Side-chain substitutions in a nanobody designed against a ferredoxin domain protein

The target is a (2Fe-2S) ferredoxin domain-containing protein from Proteocatella, with the sequence: MIKVEICTGSRCMMEGASTIFDILEDLSEEITERHPEIKIEIENSKCRQYCKKDPGLVPVVEINGEVVFNASTQVVMEKVMDLVKLEIQ

The starting nanobody, numbered sequentially along its chain, is: EVQLVESGGGLVQAGGSLRLSCAASGFIDSIFQLTWYRQAPGKEREWVAAIRRRGRQSYADSVKGRFTISRDNSKNTVYLQMNSLKPEDTAVYYCNVFLLDSELGFTSYWGQGTQVTVSS

Backbone model:
């Protein structure tokens, strides 16, 4: 199972977390159409106030317990696809 | 591999319109998402708009209501219609594709960019 948690703090949402959420939903649909045995959960997470420590750390995404700082759609998609390939093999 | 060619840039006065094109060749059936980015001199590259394989569109707040992304599958081309242009829209516009094929292979490619200049 692949679990993605996206920070819903206002700073993370301003820095693109909602776009990451939307893209991952579409990507998940295409993956599960081809491999319905793969479970992908995309959830919101509580703000952990990383932006107060360093504004350069947001948006924050957590993938199977790995925290990704300054997340981009490209990096998040690549990490999700790497995990998908491990589950298929 | 995919080759991307942007076109349609140019000089236009504020309030005017331009239509950018991103023509793709190669494994075009595998394009999961095509994204337009822009970069002004001395600034970081900024996400502008995207269209996904299933037709969903996304826009940055700064261009919402003024820009429209669209796709012509018969020409393997994605367009960015830019209306009500402002001097702040001046930048090099790049297209980017994220490929996802039927075997879940993935990669991405960038075009070389097209200049848009909006004079006041």
């Amino acid at each position: 199972m692949i679990k993605v948690e996206i920070c819903t703090g206002s700073r993370c949402m301003m820095e693109g977390a909602s776009t990451i959420f939307d893209i991952l939903e579409d990507l998940s649909e295409e993956i599960t159409e081809r491999h319905p045995e793969i479970k992908i959960e995309i959830e919101n997470s509580k703000c952990r106030q990383y932006c107060k420590k360093d504004p350069g750390l947001v948006p924050v995404v957590e993938i199977n317990g790995e925290v990704v700082f300054n997340a981009s759609t490209q990096v998040v998609m690549e990490k999700v696809m790497d995990l998908v390939k491990l589950e298929i093999q | 591999e995919v080759q991307l060619v942007e076109s349609g840039g140019g000089l236009v006065q504020a309030g005017g319109s331009l239509r950018l094109s991103c023509a793709a060749s190669g494994f075009i059936d595998s394009i999961f998402q095509l994204t337009w980015y822009r970069q002004a001199p001395g600034k970081e590259r900024e996400w502008v708009a995207a269209i996904r394989r299933r037709g969903r569109q996304s826009y940055a707040d700064s261009v919402k209501g003024r820009f429209t992304i669209s796709r012509d599958n018969s020409k393997n081309t994605v367009y960015l219609q830019m209306n009500s242009l402002k001097p702040e829209d001046t930048a090099v516009y790049y297209c980017n594709v994220f490929l996802l094929d039927s075997e879940l292979g993935f990669t991405s490619y960038w075009g070389q960019g097209t200049q848009v200049t909006v004079s006041s």

All structures and outcomes described here are model predictions, and none has been measured experimentally.

The first step combines R52K in CDR2 with L100W in CDR3, and the prediction is much weaker binding. In the starting design, which serves as the template, binder R52 lies against target I23 and forms a salt bridge with D26, while binder L100 rests on target E30 and M81. The variant cannot be placed reliably. Lysine lacks arginine's broad guanidinium group and tryptophan is far bulkier than leucine, so either could be responsible.

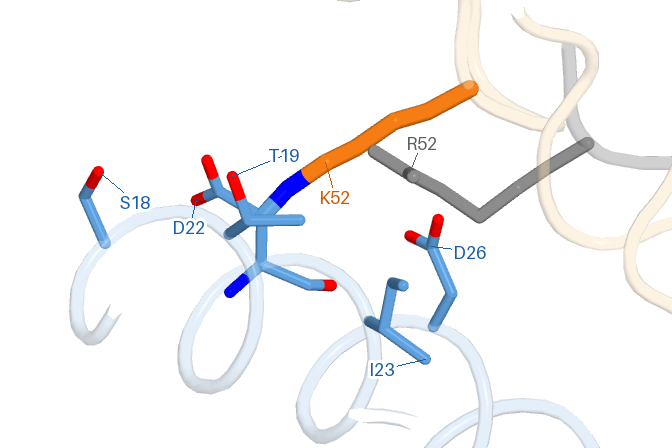
R52K beside target T19, D22, I23 and D26, with the old side chain in gray, the new one in orange and target residues in blue. The close-ups each come from a single predicted structure, whose polar contacts are dashed; some don't hold up in repeat predictions, and the text doesn't count them.

Following R53F in CDR2, the target is expected to be bound less well than by the template. Binder R53 pairs with target E30, although it also lies near the positive R34. Phenylalanine removes attraction and repulsion alike, and no dependable pose remains, suggesting that the salt bridge is worth more than the repulsion costs.

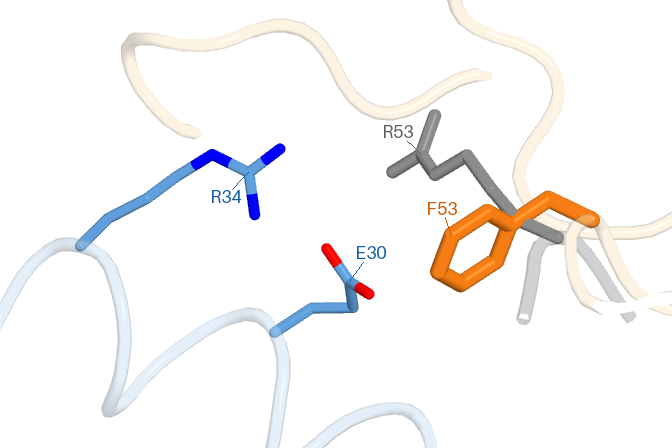
R53F with target E30 and R34.

For L34T in CDR1, the likely result is much better binding. Neither leucine nor threonine makes a stable contact with the target here, and the one gain is distant, where binder L104 now meets target I88. The smaller, branched side chain may alter how the nanobody supports its loops, but the contacts do not explain so large an effect. L34T is carried forward in the template.

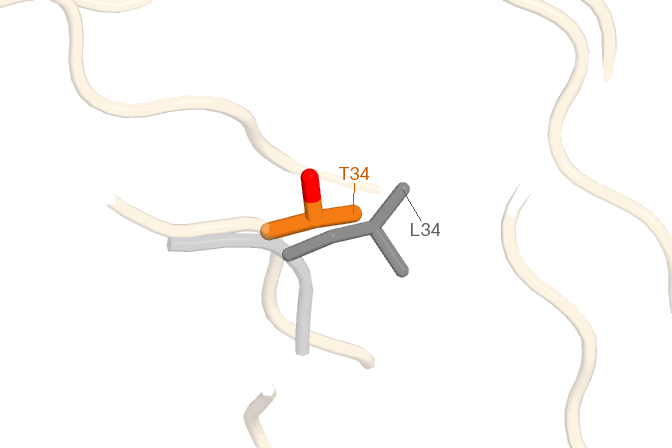
L34T, with no target residue near enough to be drawn.

With Q33R in CDR1 and F106P in CDR3, the binder is predicted to hold the target about as before. Binder R33 keeps the glutamine's contact with target I23 and adds hydrogen bonds to T73 and Q74. Binder P106 gives up the phenylalanine's packing on target E78 and M81 and only grazes K85. Gains and losses may cancel, and the template is unchanged.

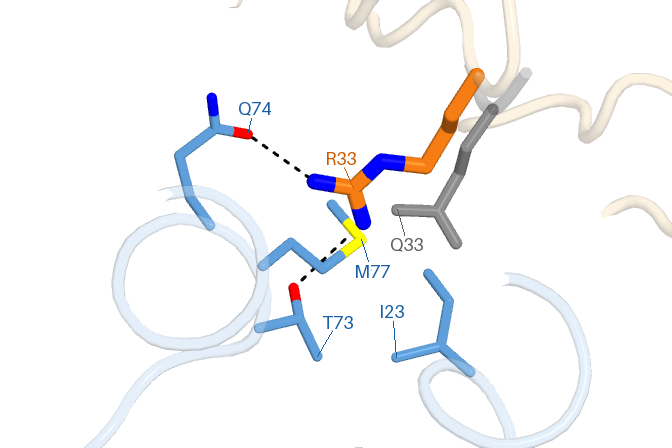
Q33R with target I23, T73, Q74 and M77.

Next comes the variant with R54L and R56P, both in CDR2, whose computed binding is far weaker than the template's. Binder R54 forms salt bridges with target E29, E30 and E33, and binder R56 with target D26. Neither replacement can pair with these acids, and proline also constrains the backbone. The model finds no convincing pose, plausibly because so much complementary charge is lost, though the substitutions cannot be judged separately.

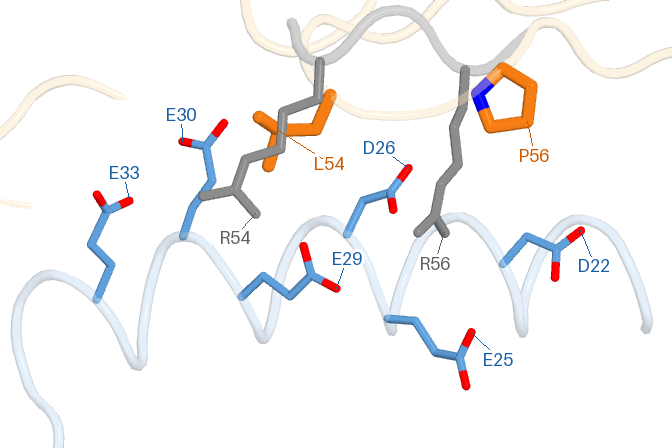
R54L and R56P with target D22, E25, D26, E29, E30 and E33.

For F32V in CDR1 together with R56K, the model's call is much worse binding. The ring of binder F32 spans target D26, L27, E30 and M77, a surface that valine is probably too small to cover. Lysine retains the charge of binder R56 but may pair differently with target D26. The pose becomes uncertain, and the blame cannot be divided.

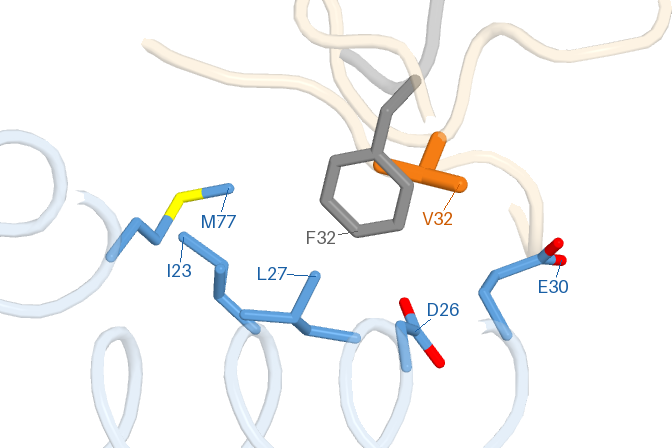
F32V with target I23, D26, L27, E30 and M77.

Following Q33R and the CDR3 substitution F98Y, the target should be bound about as well as by the template, according to the model. The pose shifts. Binder R33 forms salt bridges with target D22 and D26, and binder residue 98 leaves target M77 and M81 for I23 and T73. Meanwhile binder F32 loses target M77, and binder W47 loses target T19. One arrangement seems to be traded for an equivalent one, and the template stays.

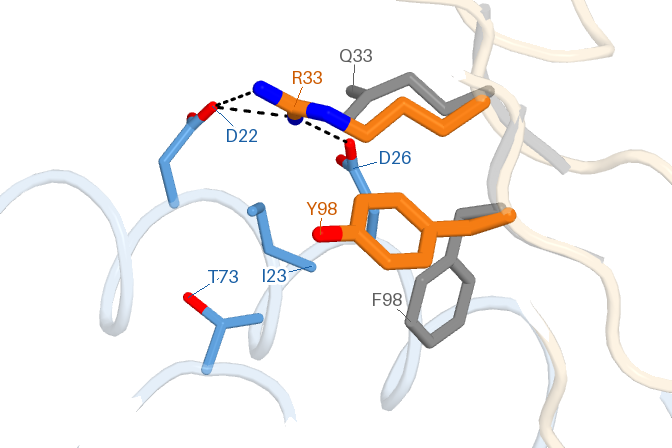
F98Y and Q33R with target D22, I23, D26 and T73, the old binder overlaid on the new pose.

In brief, F98Y with S102E, both in CDR3, is predicted to improve binding. Binder Y98 loses the phenylalanine's contact with target M81 but keeps M77, and now packs against and hydrogen-bonds to Q74 and E78. Its hydroxyl suits this junction of hydrophobic and polar surface. Binder E102 forms a salt bridge with target R34, which the serine only brushed. Elsewhere, binder R56 gains salt bridges to target D22 and E25, while binder S108 loses its hydrogen bond to target Q74. Neither substitution can be credited alone, and both enter the template.

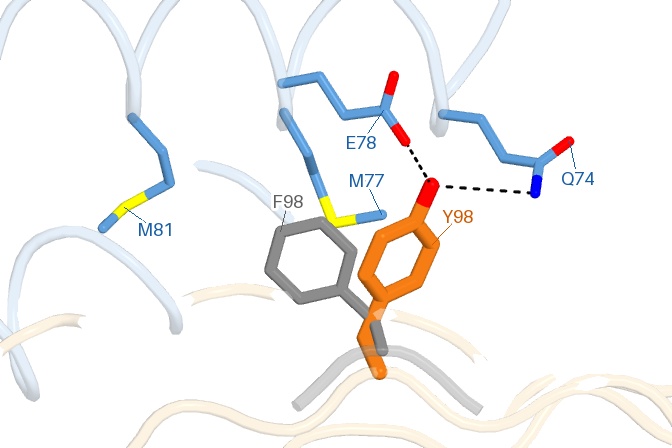
F98Y with target Q74, M77, E78 and M81.

With R52N and the CDR3 substitution S108E, the modelled binder holds the target far less tightly. Binder N52 hydrogen-bonds to target D26, but lacks the arginine's salt bridge and its contact with I23. Binder E108 only skims target Q74, where the serine has no lasting contact. The hydrogen bonds from binder Y98 to target Q74 and E78 also disappear, so the disturbance extends beyond the substituted positions.

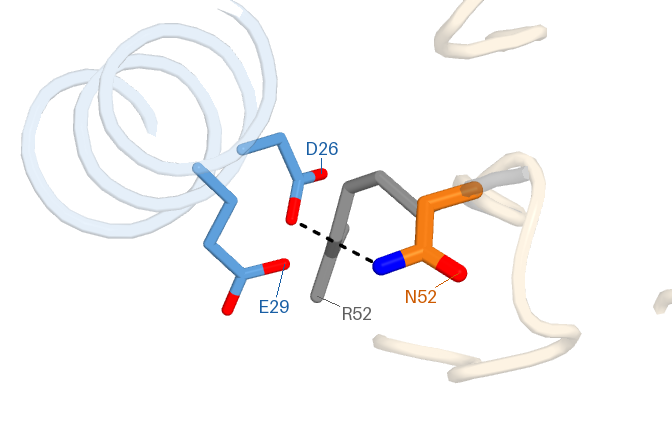
R52N with target D26 and E29, the old binder overlaid on the new pose.

The next variant pairs R52N with S58R, also in CDR2, and its predicted binding is weaker than the template's. Binder N52 again offers target D26 a hydrogen bond in place of a salt bridge. Binder R58 forms salt bridges with target D22 and E25, whereas the serine scarcely reaches T19. The pose shifts and binder R56 loses target D22, so the new arginine appears partly to take over an existing role.

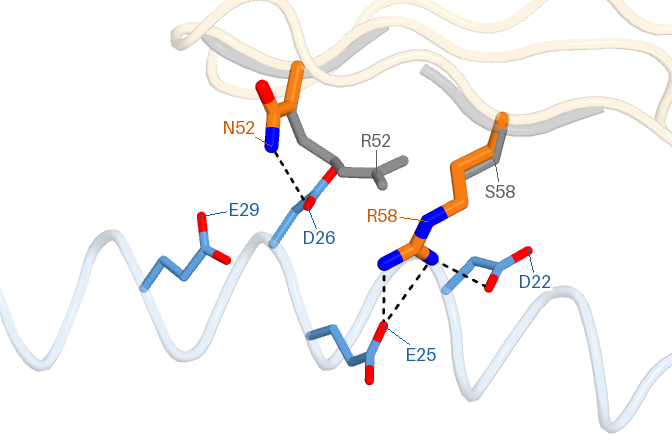
R52N and S58R with target D22, E25, D26 and E29, the old binder overlaid on the new pose.

For F106P alone, the forecast is much poorer binding. In the template, binder F106 covers target M77, E78 and M81, and with proline no credible pose emerges. Methionines make good partners for an aromatic ring, whereas proline offers little surface and restricts the loop. The earlier neutral result with Q33R may therefore have depended on that partner or on the earlier template.

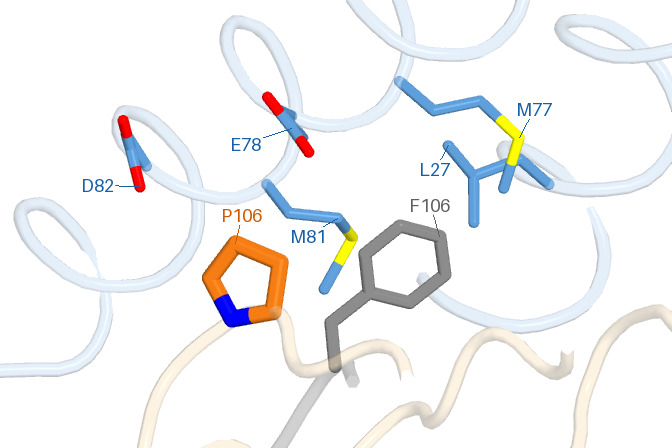
F106P with target L27, M77, E78 and M81.

Following S58R alone, the target is predicted to be bound far less well. Binder R58 makes salt bridges with target D22 and D26, but binder R56 loses those with target D22 and E25. As before, the arginines seem to compete for the same acidic patch, so additional positive charge need not help.

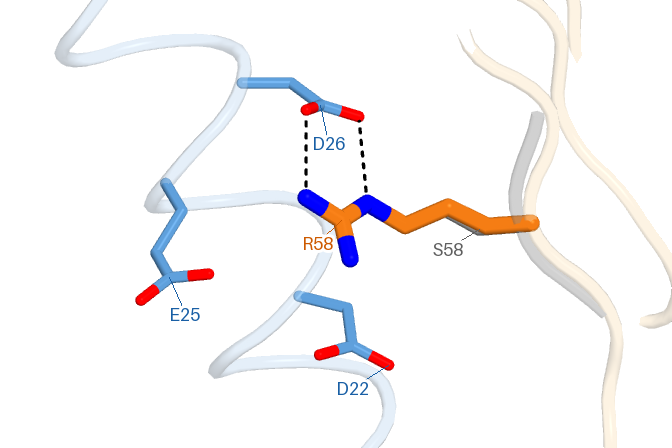
S58R with target D22, E25 and D26, the old binder overlaid on the new pose.

For R52N by itself, the likely outcome is much worse binding. The short, neutral asparagine keeps a hydrogen bond to target D26 but loses the salt bridge and I23, and binder Y98 again lets go of target Q74 and E78. This arginine probably helps position the wider interface. The contacts do not clearly explain why R52N and S58R cost less together than separately.

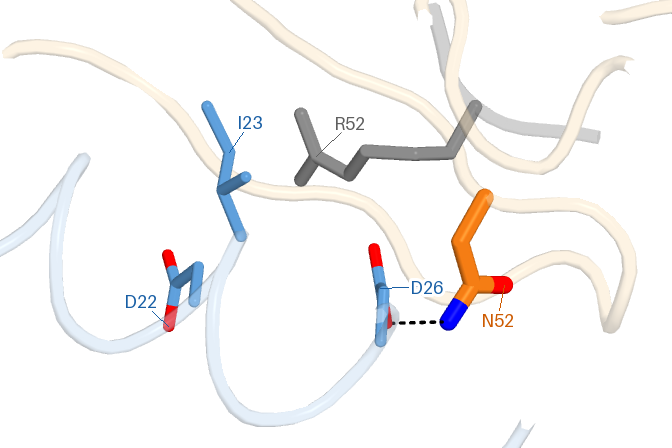
R52N with target D22, I23 and D26.

With Q33R and F106P, now on the template containing Y98 and E102, the binder is expected to hold the target less tightly. In a shifted pose, binder R33 pairs with target D22 and D26, while binder P106 retains target M77, E78 and M81 and makes a backbone hydrogen bond to Q74. However, binder R52 loses target I23, and binder R54 its salt bridge with target E29. The decline is smaller than with F106P alone, suggesting that R33 partly compensates.

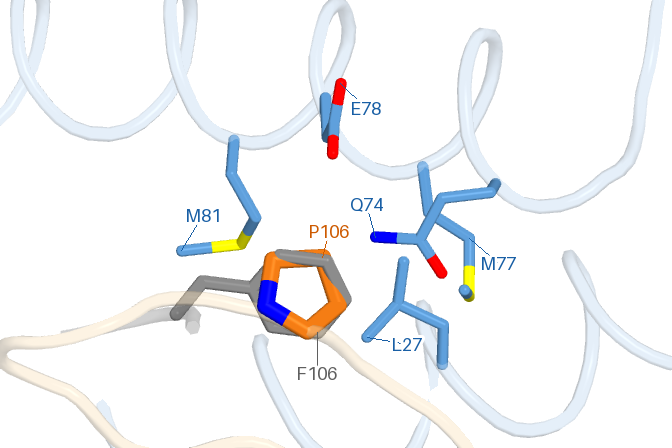
F106P with target L27, Q74, M77, E78 and M81.

The variant combining S58R and F106P is assessed next, and its modelled binding is far below the template's. It has no trustworthy pose, so new contacts cannot be assigned. Each substitution is already strongly unfavorable alone, and an arginine at binder position 58 does not appear to offset the loss of the ring on target M77 and M81.

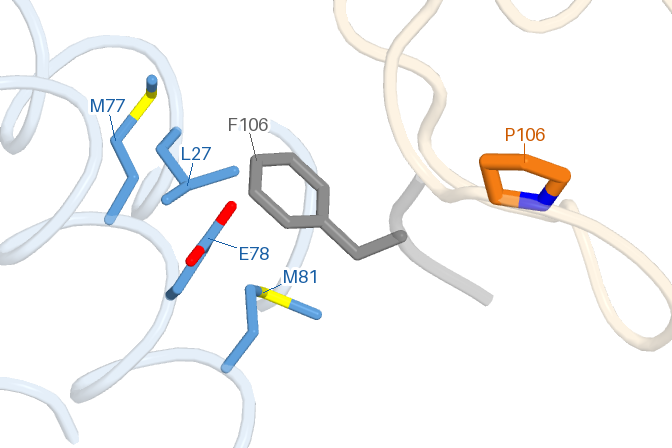
F106P with target L27, M77, E78 and M81, the variant overlaid on the earlier design's pose.

For R53K, the computed verdict is worse binding. Binder K53 keeps the salt bridge with target E30 and also packs against it, so the contacts offer no clear explanation. Taken with R53F, this suggests that arginine's shape or hydrogen bonding matters here in addition to its charge.

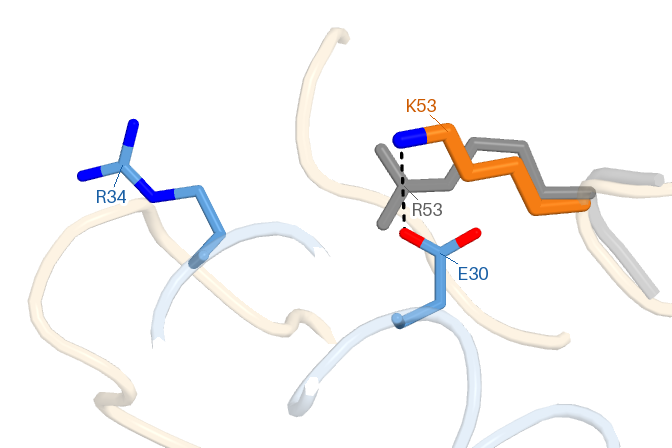
R53K with target E30 and R34.

Following G105I and F106P, neighbors in CDR3, the target is expected to be bound less well. Binder G105 only brushes target K85, and the isoleucine finds no steady partner. Binder P106 loses the phenylalanine's contacts with target M77, E78 and M81, and binder Y98 loses its hydrogen bonds to target Q74 and E78. The stiffer loop may fit this helix poorly, although the decline is milder than with F106P alone.

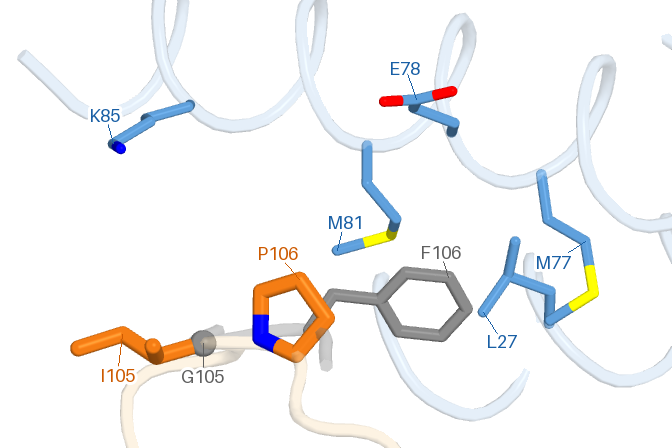
F106P and G105I with target L27, M77, E78, M81 and K85.

In short, R53K with F106P is predicted to bind much more weakly. The pair alters the binder's salt bridge to target E30 and removes its ring from target M77, E78 and M81, leaving no reliable pose. This agrees with the effect of each substitution alone.

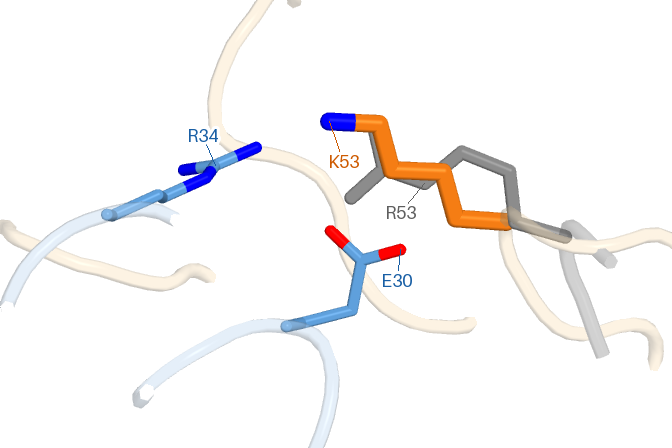
R53K with target E30 and R34.

With F32A, the binder is predicted to hold the target far less tightly. Binder F32 rests on target D26, L27 and E30, which alanine's methyl group could hardly cover, and the model cannot place the variant with confidence. This isolated substitution supports the need for a large side chain that the F32V variant hinted at.

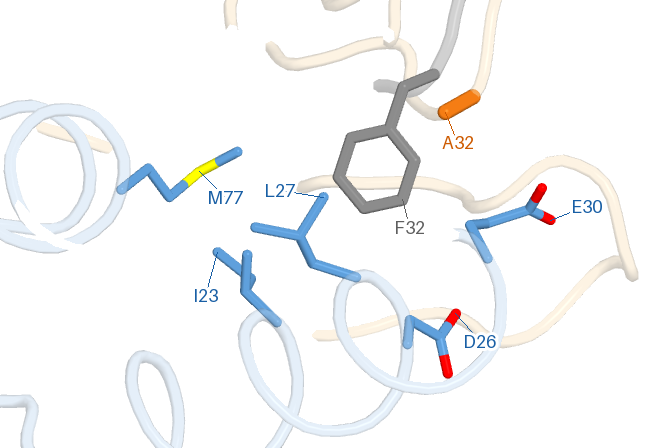
F32A with target I23, D26, L27, E30 and M77.

The best design overall carries L34T, F98Y and S102E. Its predicted binding is far better than that of the starting nanobody, and its interface is modelled with moderate confidence. Its sequence is: EVQLVESGGGLVQAGGSLRLSCAASGFIDSIFQTTWYRQAPGKEREWVAAIRRRGRQSYADSVKGRFTISRDNSKNTVYLQMNSLKPEDTAVYYCNVYLLDEELGFTSYWGQGTQVTVSS

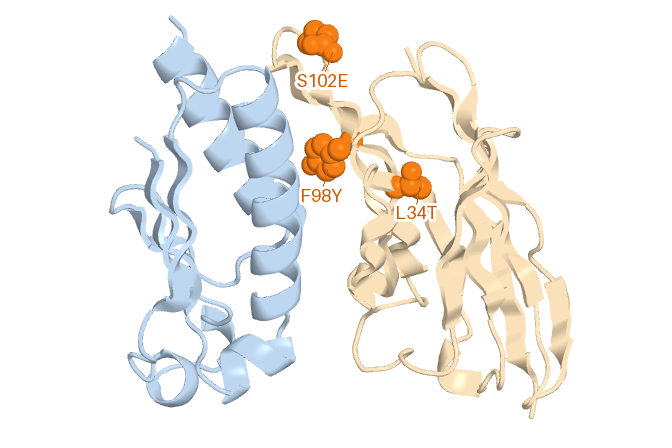
The whole final complex, with the target in pale blue, the binder in pale orange and the side chains that differ from the start as orange spheres.

Against this target, the predictions favor positive charge along the acidic helix that bears D22, E25, D26, E29 and E30. Binder R52 and R53 have the most direct support as arginines, while R54 and R56 are tested only in combinations. The predictions also favor aromatic rings on the adjoining hydrophobic surface, with binder F32 on target L27 and binder F106 on target M77 and M81. Binder L100 adds packing on target M81, and binder L104 on target I31, H35 and I88. At the polar margins, the favored pairing is binder Y98, hydrogen-bonded to target Q74 and E78, with binder E102 facing target R34. Threonine is preferred to leucine at binder position 34, apparently through an indirect effect.

The predictions argue against replacing the CDR2 arginines, even with lysine, and against adding a competing arginine at binder position 58. They likewise disfavor a small side chain at binder position 32 and proline at 106. New salt bridges deserve caution wherever they displace contacts that the binder already makes.